# Editing an antibody Fv against an Ig-like domain

The starting design is an antibody Fv modelled against an Ig-like domain-containing protein from Boreoeutheria. Its CDR-H1 and CDR-H2 loops lie across a largely hydrophobic face of the target's strands, while CDR-H3 and VL mainly meet the neighbouring loops.

Target: GDSVTQTEGVVTLPEKASLTLKCTYQSSYSGFLLWYVQYQNKELEMLLKSSLGNQKVTSRGFEATHISSDSSFHLQKSSGQTSDSAVYYCALSDK

Starting design: VH: QVQLQESGPGLVKPSQTLSLTCSFSGFSLPRSFVSLGWIRQPSGKGLEWLAHIDPFNEKDYNPSLKSRLTISKDTSKNQVSLKITSVTAADTAVYFCAHLRGFTPDRRYWGQGTLVTVSS VL: DIQMTQSTSSLSASVGDRVTITCRASQSISNYLNWYQQKPGKAVKLLIYYASRLGSGVPSRFSGSGSGTDYTLTISSLQQEDFATYFCQQHYSDPLTFGQGTKLEIK

The predicted pose of the binder on its target:
Amino acid sequence: GDSVTQTEGVVTLPEKASLTLKCTYQSSYSGFLLWYVQYQNKELEMLLKSSLGNQKVTSRGFEATHISSDSSFHLQKSSGQTSDSAVYYCALSDK
Amino acid sequence: QVQLQESGPGLVKPSQTLSLTCSFSGFSLPRSFVSLGWIRQPSGKGLEWLAHIDPFNEKDYNPSLKSRLTISKDTSKNQVSLKITSVTAADTAVYFCAHLRGFTPDRRYWGQGTLVTVSS
Amino acid sequence: DIQMTQSTSSLSASVGDRVTITCRASQSISNYLNWYQQKPGKAVKLLIYYASRLGSGVPSRFSGSGSGTDYTLTISSLQQEDFATYFCQQHYSDPLTFGQGTKLEIK
Repeated sequence: GDSVTQTEGVVTLPEKASLTLKCTYQSSYSGFLLWYVQYQNKELEMLLKSSLGNQKVTSRGFEATHISSDSSFHLQKSSGQTSDSAVYYCALSDK
Repeated sequence: QVQLQESGPGLVKPSQTLSLTCSFSGFSLPRSFVSLGWIRQPSGKGLEWLAHIDPFNEKDYNPSLKSRLTISKDTSKNQVSLKITSVTAADTAVYFCAHLRGFTPDRRYWGQGTLVTVSS
Repeated sequence: DIQMTQSTSSLSASVGDRVTITCRASQSISNYLNWYQQKPGKAVKLLIYYASRLGSGVPSRFSGSGSGTDYTLTISSLQQEDFATYFCQQHYSDPLTFGQGTKLEIK
């Protein structure tokens, strides 16, 4: 079946630290790759969404590039803030 | 194991509001990225999709019923709820809670259904 | 709205038979089609997703095929537990819509 594997999503981030969270997937099903975030005591927020074409997406200083040959959608932010401390989730979705 | 359990009033009088609750276990909405929704089946008839809600609180409704439907979730209780206002006998059906969209397309889970009869 | 049609409402068969159930969409749905099994008093079970892929834990005697508007579910050797109602469902667009169902009965 289909699966998604990611780096531990609970992040405590010092000011100006870089953030990298890995995400890999196993799927032959057409769909979308997602990163979303939950700040303490808040609703989930969409962070990045990419179709399965090779593409780089950015939002709020975060970026991820879908690389189909690696089956990956790694999340990066080169200069983070303490306010980026949150729980991060990677997912594969049919819509 | 993933489980979905519907809870409803059994009997509702015409013109009242029908309230349904789906309790789920075996997954967490934030971690699993699933959309949960409601389907109904009148006796001897086909299935009709009513609504679904996703982890971002985005809601989709069957357009033919949208003015009467409200879907909501309570993630702390692992519950999704549906209200149908101004019910008539046409709303008599078995109501199912189901996972119909989102992650894990090879695994779609339904509850066993709960009968609601609209009668005076 | 995308209408899903199962032209056969009831089908009689014997244990060991090969059974084919058909489903037609009112427009192309690009294989975004699921097959479900329904038995009275039990939770509905996913059999086939994306038109042809076997759902988790589903026996290999079930298979799906088709494309565009025309889809089929095949049971290669019918078992006693397979007597049930079978629904197709599209998820290409909202509203999600279902076929009327095909009841498979013992002959």

Numbering is sequential along each chain. VH Pro30, Phe33 and Phe56 cover the patch around target Tyr36 and Leu44, VH Pro105 and VL Tyr50 touch target Tyr29, and charged residues from both chains approach target Asp94 and Lys95.

All structures and binding effects here are computed, not measured. Each variant is made from the template, meaning the best design so far.

## 1. VH R101D

VH Arg101 rests against target Lys95, bringing positive charges together. What happens with a negative aspartate there?

Result: The variant is far less likely to bind, by the model, and the template stays. No reliable pose emerges, so contacts cannot explain the loss.

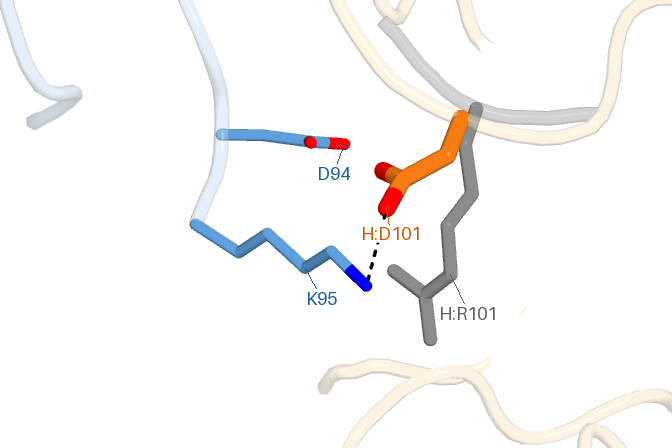
VH R101D beside target Asp94 and Lys95, with the old side chain gray, the new one orange and target residues blue. Each close-up shows one of several predicted models, with close polar atoms joined by dashes; the text follows the consensus of the predictions, so the two can differ.

## 2. VH F56V/P105L

VH Phe56 covers target Tyr36, Leu44, Glu45 and Met46, while VH Pro105 touches target Tyr29. How do a smaller valine and a more flexible leucine fare?

Result: The pair is predicted to strengthen binding greatly and enters the template. VH Val56 keeps the same neighbours, VH Leu105 reaches target Asp94 as well as Tyr29, and VH Arg101 also gains contact with that aspartate. A closer fit there may help, though neither edit is tested alone.

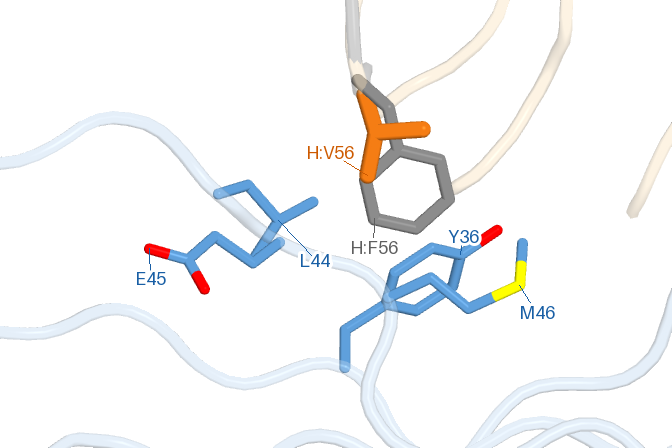
VH F56V with target Tyr36, Leu44, Glu45 and Met46.

## 3. VH D106I / VL Y32M

VH Asp106 grazes target Gly1, and VL Tyr32 hydrogen-bonds to the backbone of target Ser30. What if both become nonpolar?

Result: Binding is predicted to weaken sharply, so neither edit stays. VH Ile106 only brushes the target, VL Met32 holds no lasting contact, and VH Arg101 loses its salt bridge to target Asp94. Either edit might unsettle this polar region.

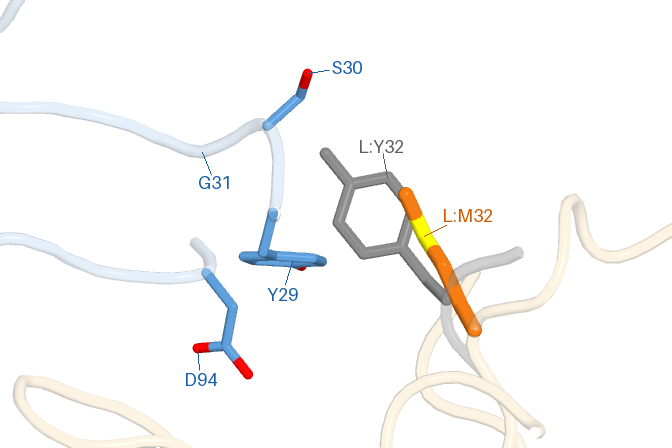
VL Y32M with target Tyr29, Ser30, Gly31 and Asp94.

## 4. VH R101E

In the template, VH Arg101 forms a salt bridge with target Asp94 while lying against target Lys95. How does glutamate suit these opposite charges?

Result: The edit is predicted to destabilize the complex and is dropped. VH Glu101 pairs with target Lys95 but gives up Asp94, and CDR-H1 loses some packing. The new bridge apparently does not repay those losses.

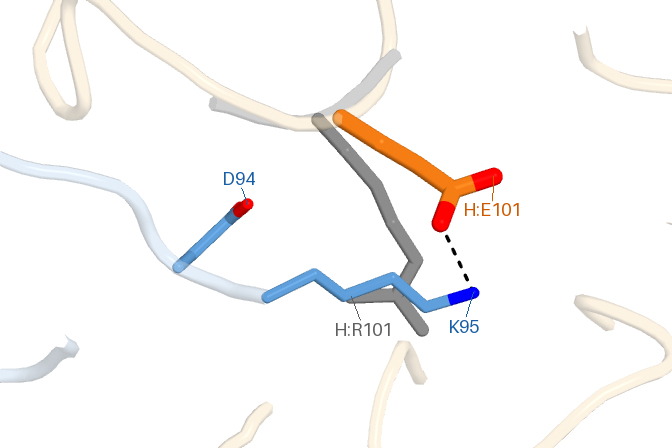
VH R101E with target Asp94 and Lys95.

## 5. VH P30E/L105D

VH Pro30 only skims target Tyr89 in this template, and VH Leu105 touches target Tyr29 and Asp94. What do acids at both positions do?

Result: Predicted binding is about the same, and the template stands. The pose shifts, with VH Glu30 free of the target and VH Asp105 against target Gly1 and Asp2. New hydrogen bonds to Asp2 may offset charge repulsion and lost packing.

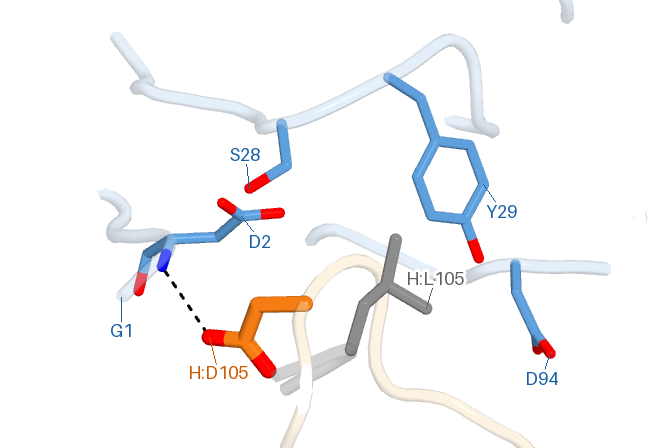
VH L105D with target Gly1, Asp2, Tyr29 and Asp94.

## 6. VH R101W / VL H91K

Target Asp94 receives a salt bridge from VH Arg101 and a hydrogen bond from VL His91. What if tryptophan replaces the arginine and lysine supplies a charge from VL?

Result: By the model, this variant is much less likely to bind, and it is discarded. VL Lys91 bridges to target Asp94 and VH Trp101 lies against target Asp94 and Lys95, but CDR-H1 loses strand contacts. Geometry may matter as well as charge, although the edits cannot be separated.

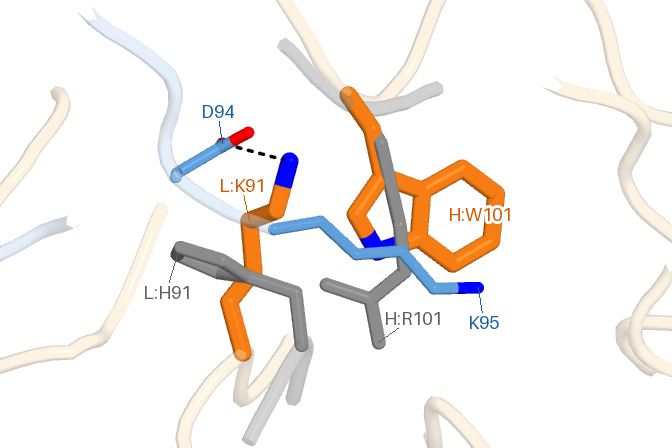
VH R101W and VL H91K with target Asp94 and Lys95.

## 7. VH R101K

VH Arg101 spans target Asp94 and Lys95. What follows when lysine keeps the charge but changes the shape?

Result: Lysine is predicted to weaken binding, so arginine remains. VH Lys101 merely grazes target Asp94, without a salt bridge. Arginine's longer reach and broad guanidinium group probably suit this site better than any replacement tried.

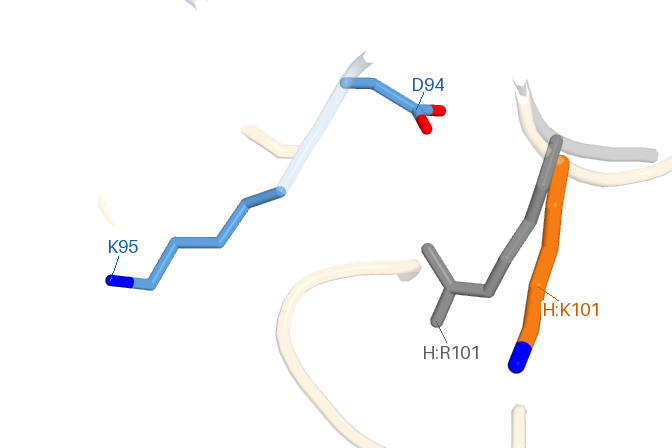
VH R101K with target Asp94 and Lys95.

## 8. VH R31S / VL R53K

VH Arg31 leans on target Tyr89, and VL Arg53 hydrogen-bonds to target Ser28. What comes of shortening both?

Result: The predicted stability of the complex hardly changes, and the template is kept. VH Ser31 has no persistent contact, and VL Lys53 just reaches target Ser28. Both original contacts seem dispensable.

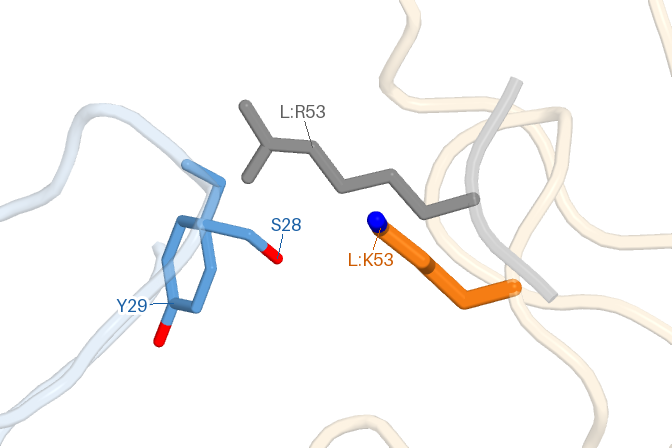
VL R53K with target Ser28 and Tyr29.

## 9. VH F33W

VH Phe33 now sits among target Tyr36, Leu44, Tyr89 and Ala91. How does the larger tryptophan fare here?

Result: The edit is predicted to stabilize the complex and joins the template. VH Trp33 covers target Leu34, Tyr36, Met46, Ala91 and Ser93 and hydrogen-bonds to that serine, while VH Val56 loses touch with target Tyr36. The indole probably suits this face by combining a broad nonpolar surface with a hydrogen-bond donor.

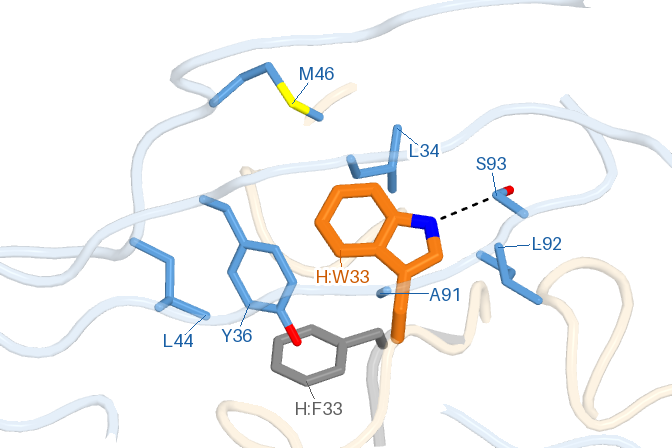
VH F33W with target Leu34, Tyr36, Met46, Ala91 and Ser93.

## 10. VH P30L/G102Y

VH Pro30 now touches target Leu44 and Tyr89, and its backbone hydrogen-bonds to target Tyr36. The backbone of VH Gly102 bonds to target Asp94. What do larger side chains do?

Result: Binding becomes far less likely, by the model, and both edits are dropped. The Fv cannot be placed with confidence, leaving no contacts to interpret. Proline's rigidity or glycine's freedom may be needed to shape these loops.

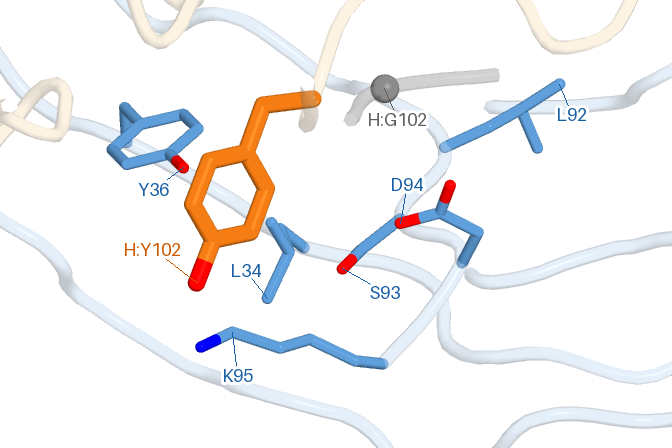
VH G102Y with target Leu92, Ser93, Asp94 and Lys95.

## 11. VH R31S/L105P

VH Arg31 meets target Tyr89, and VH Leu105 meets target Tyr29 and Asp94. What if the first becomes serine and the second returns to proline?

Result: The pair is predicted to destabilize the complex severely and is set aside. VH Ser31 loses contact, VH Pro105 touches only target Tyr29, VH Arg101 fits less closely against target Asp94, and a salt bridge from VH Asp60 to target Lys95 disappears. Since R31S is tolerated in variant 8, proline is the likelier cause, though the backgrounds differ.

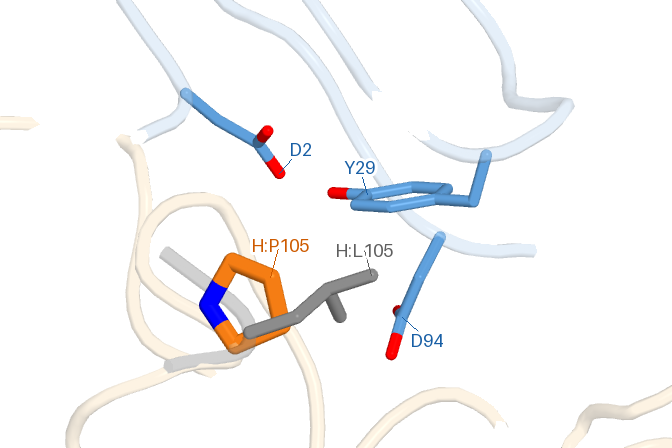
VH L105P with target Asp2, Tyr29 and Asp94.

## 12. VL H91D

VL His91 touches and hydrogen-bonds to target Asp94. What is the effect of aspartate in its place?

Result: It is predicted to weaken binding greatly, so histidine stays. The hydrogen bond is gone, and VL Asp91 puts a negative charge beside target Asp94. Repulsion probably compounds the lost contact.

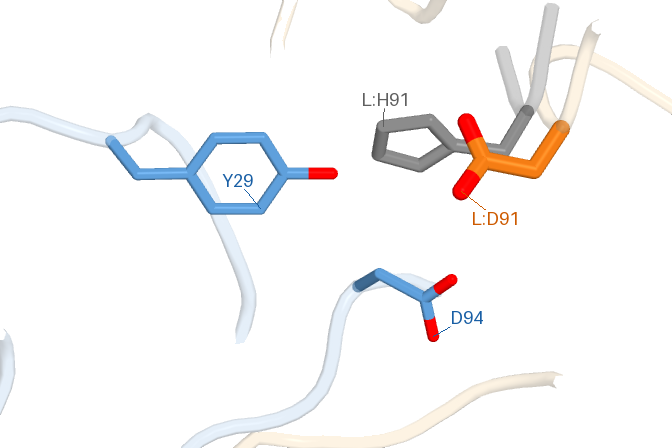
VL H91D with target Tyr29 and Asp94.

## 13. VL R53T

VL Arg53 hydrogen-bonds to target Ser28. How does a short, neutral threonine compare?

Result: The variant is about as likely to bind, by the model, and is not adopted. VL Thr53 makes no consistent contact, suggesting again that the bond to target Ser28 contributes little.

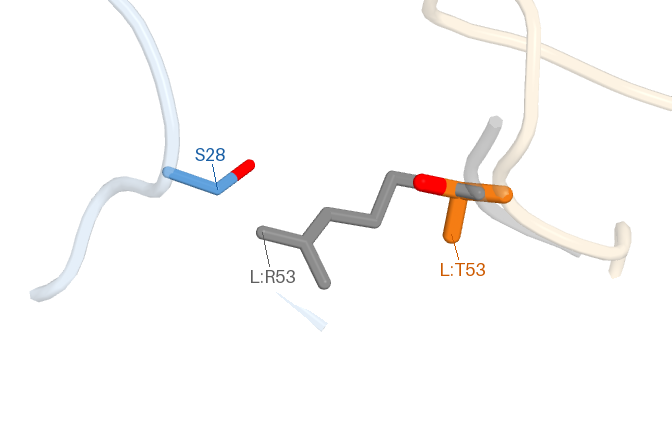
VL R53T with target Ser28.

## 14. VH S32L/F103R

VH Ser32 brushes target Tyr36, and VH Phe103 lies against target Asp2 and Leu92. What happens with leucine and arginine, respectively?

Result: A large destabilization is predicted, and the template holds. VH Leu32 finds no stable partner, and VH Arg103 keeps only target Leu92. Target Asp94 loses its bonds to VH Arg101 and VL His91, which may explain the cost, whichever edit is responsible.

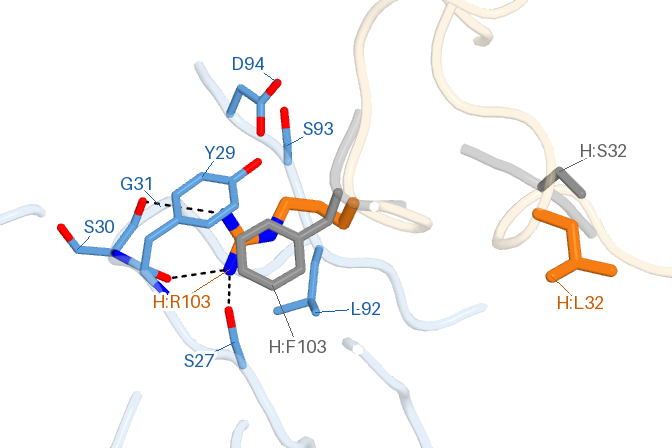
VH S32L/F103R with target Tyr29, Leu92, Ser93 and Asp94.

## 15. VL Y32F

VL Tyr32 hydrogen-bonds to the backbone of target Ser30. What does removing its hydroxyl do?

Result: Predicted binding is essentially unchanged, and tyrosine is retained. VL Phe32 lightly touches target Ser30 and Asp94. The hydrogen bond appears optional, so the loss in variant 3 more plausibly reflects the missing ring, VH D106I or both.

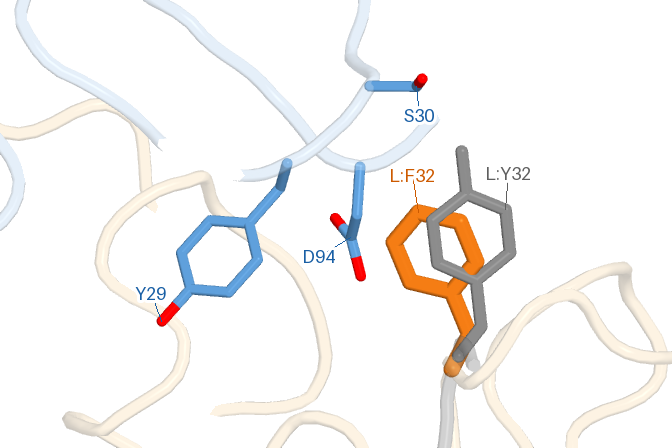
VL Y32F with target Tyr29, Ser30 and Asp94.

## 16. VH G102R / VL Y49Q

VH Gly102 bonds through its backbone to target Asp94, and framework residue VL Tyr49 grazes target Asp2. How do arginine and glutamine fare?

Result: Together they are predicted to weaken binding substantially and are left out. VH Arg102 keeps the backbone bond and adds a salt bridge to target Asp2 and a hydrogen bond to target Ser27, while VL Gln49 loses contact. However, the pose shifts, separating VH Pro30 from target Tyr36 and Leu44, and VH Trp33 from target Leu34. That displacement may outweigh the new bonds.

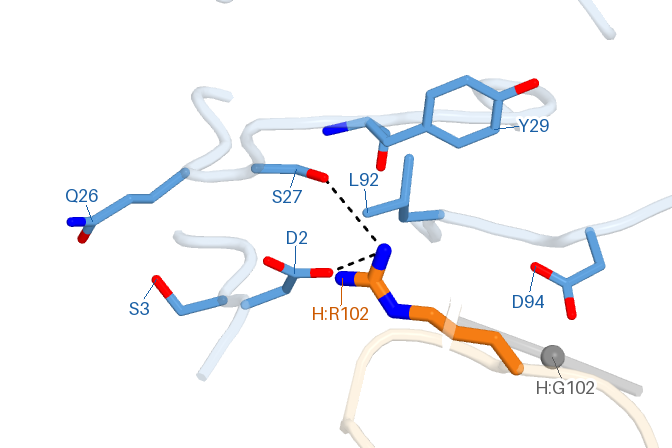
VH G102R with target Asp2, Ser27, Leu92 and Asp94.

## The final design and what the target favors

The best design carries VH F33W/F56V/P105L with VL unchanged. It is predicted to bind far more strongly than the start, with a confidently modelled interface.

Final design: VH: QVQLQESGPGLVKPSQTLSLTCSFSGFSLPRSWVSLGWIRQPSGKGLEWLAHIDPVNEKDYNPSLKSRLTISKDTSKNQVSLKITSVTAADTAVYFCAHLRGFTLDRRYWGQGTLVTVSS VL: DIQMTQSTSSLSASVGDRVTITCRASQSISNYLNWYQQKPGKAVKLLIYYASRLGSGVPSRFSGSGSGTDYTLTISSLQQEDFATYFCQQHYSDPLTFGQGTKLEIK

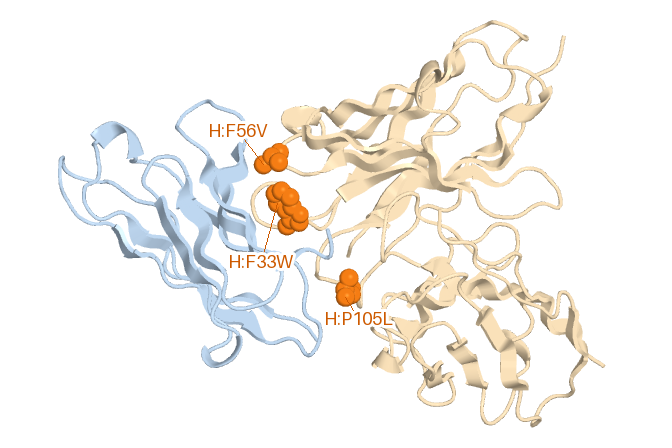
The final complex, with the target pale blue, the binder pale orange and the VH F33W/F56V/P105L side chains as orange spheres.

On the target's strand face, the predictions favor hydrophobic cover: a broad aromatic with a hydrogen-bond donor, VH Trp33, flanked by VH Pro30 and a nonpolar residue such as VH Val56.

Around target Asp94, they favor a polar network of VH Arg101, VH Arg108, VL His91 and the backbone of VH Gly102, with VH Leu105 and Phe103 packing nearby. VH Asp60 and VL Asp94 supply negative partners for target Lys95. VH Arg31, VL Arg53 and the hydroxyl of VL Tyr32 appear open to change.

The predictions argue against replacing VH Arg101 or putting an acid at VL position 91. With less certainty, because the evidence comes from paired edits, they also disfavor bulk at VH position 102, arginine at VH position 103 and proline at VH position 105.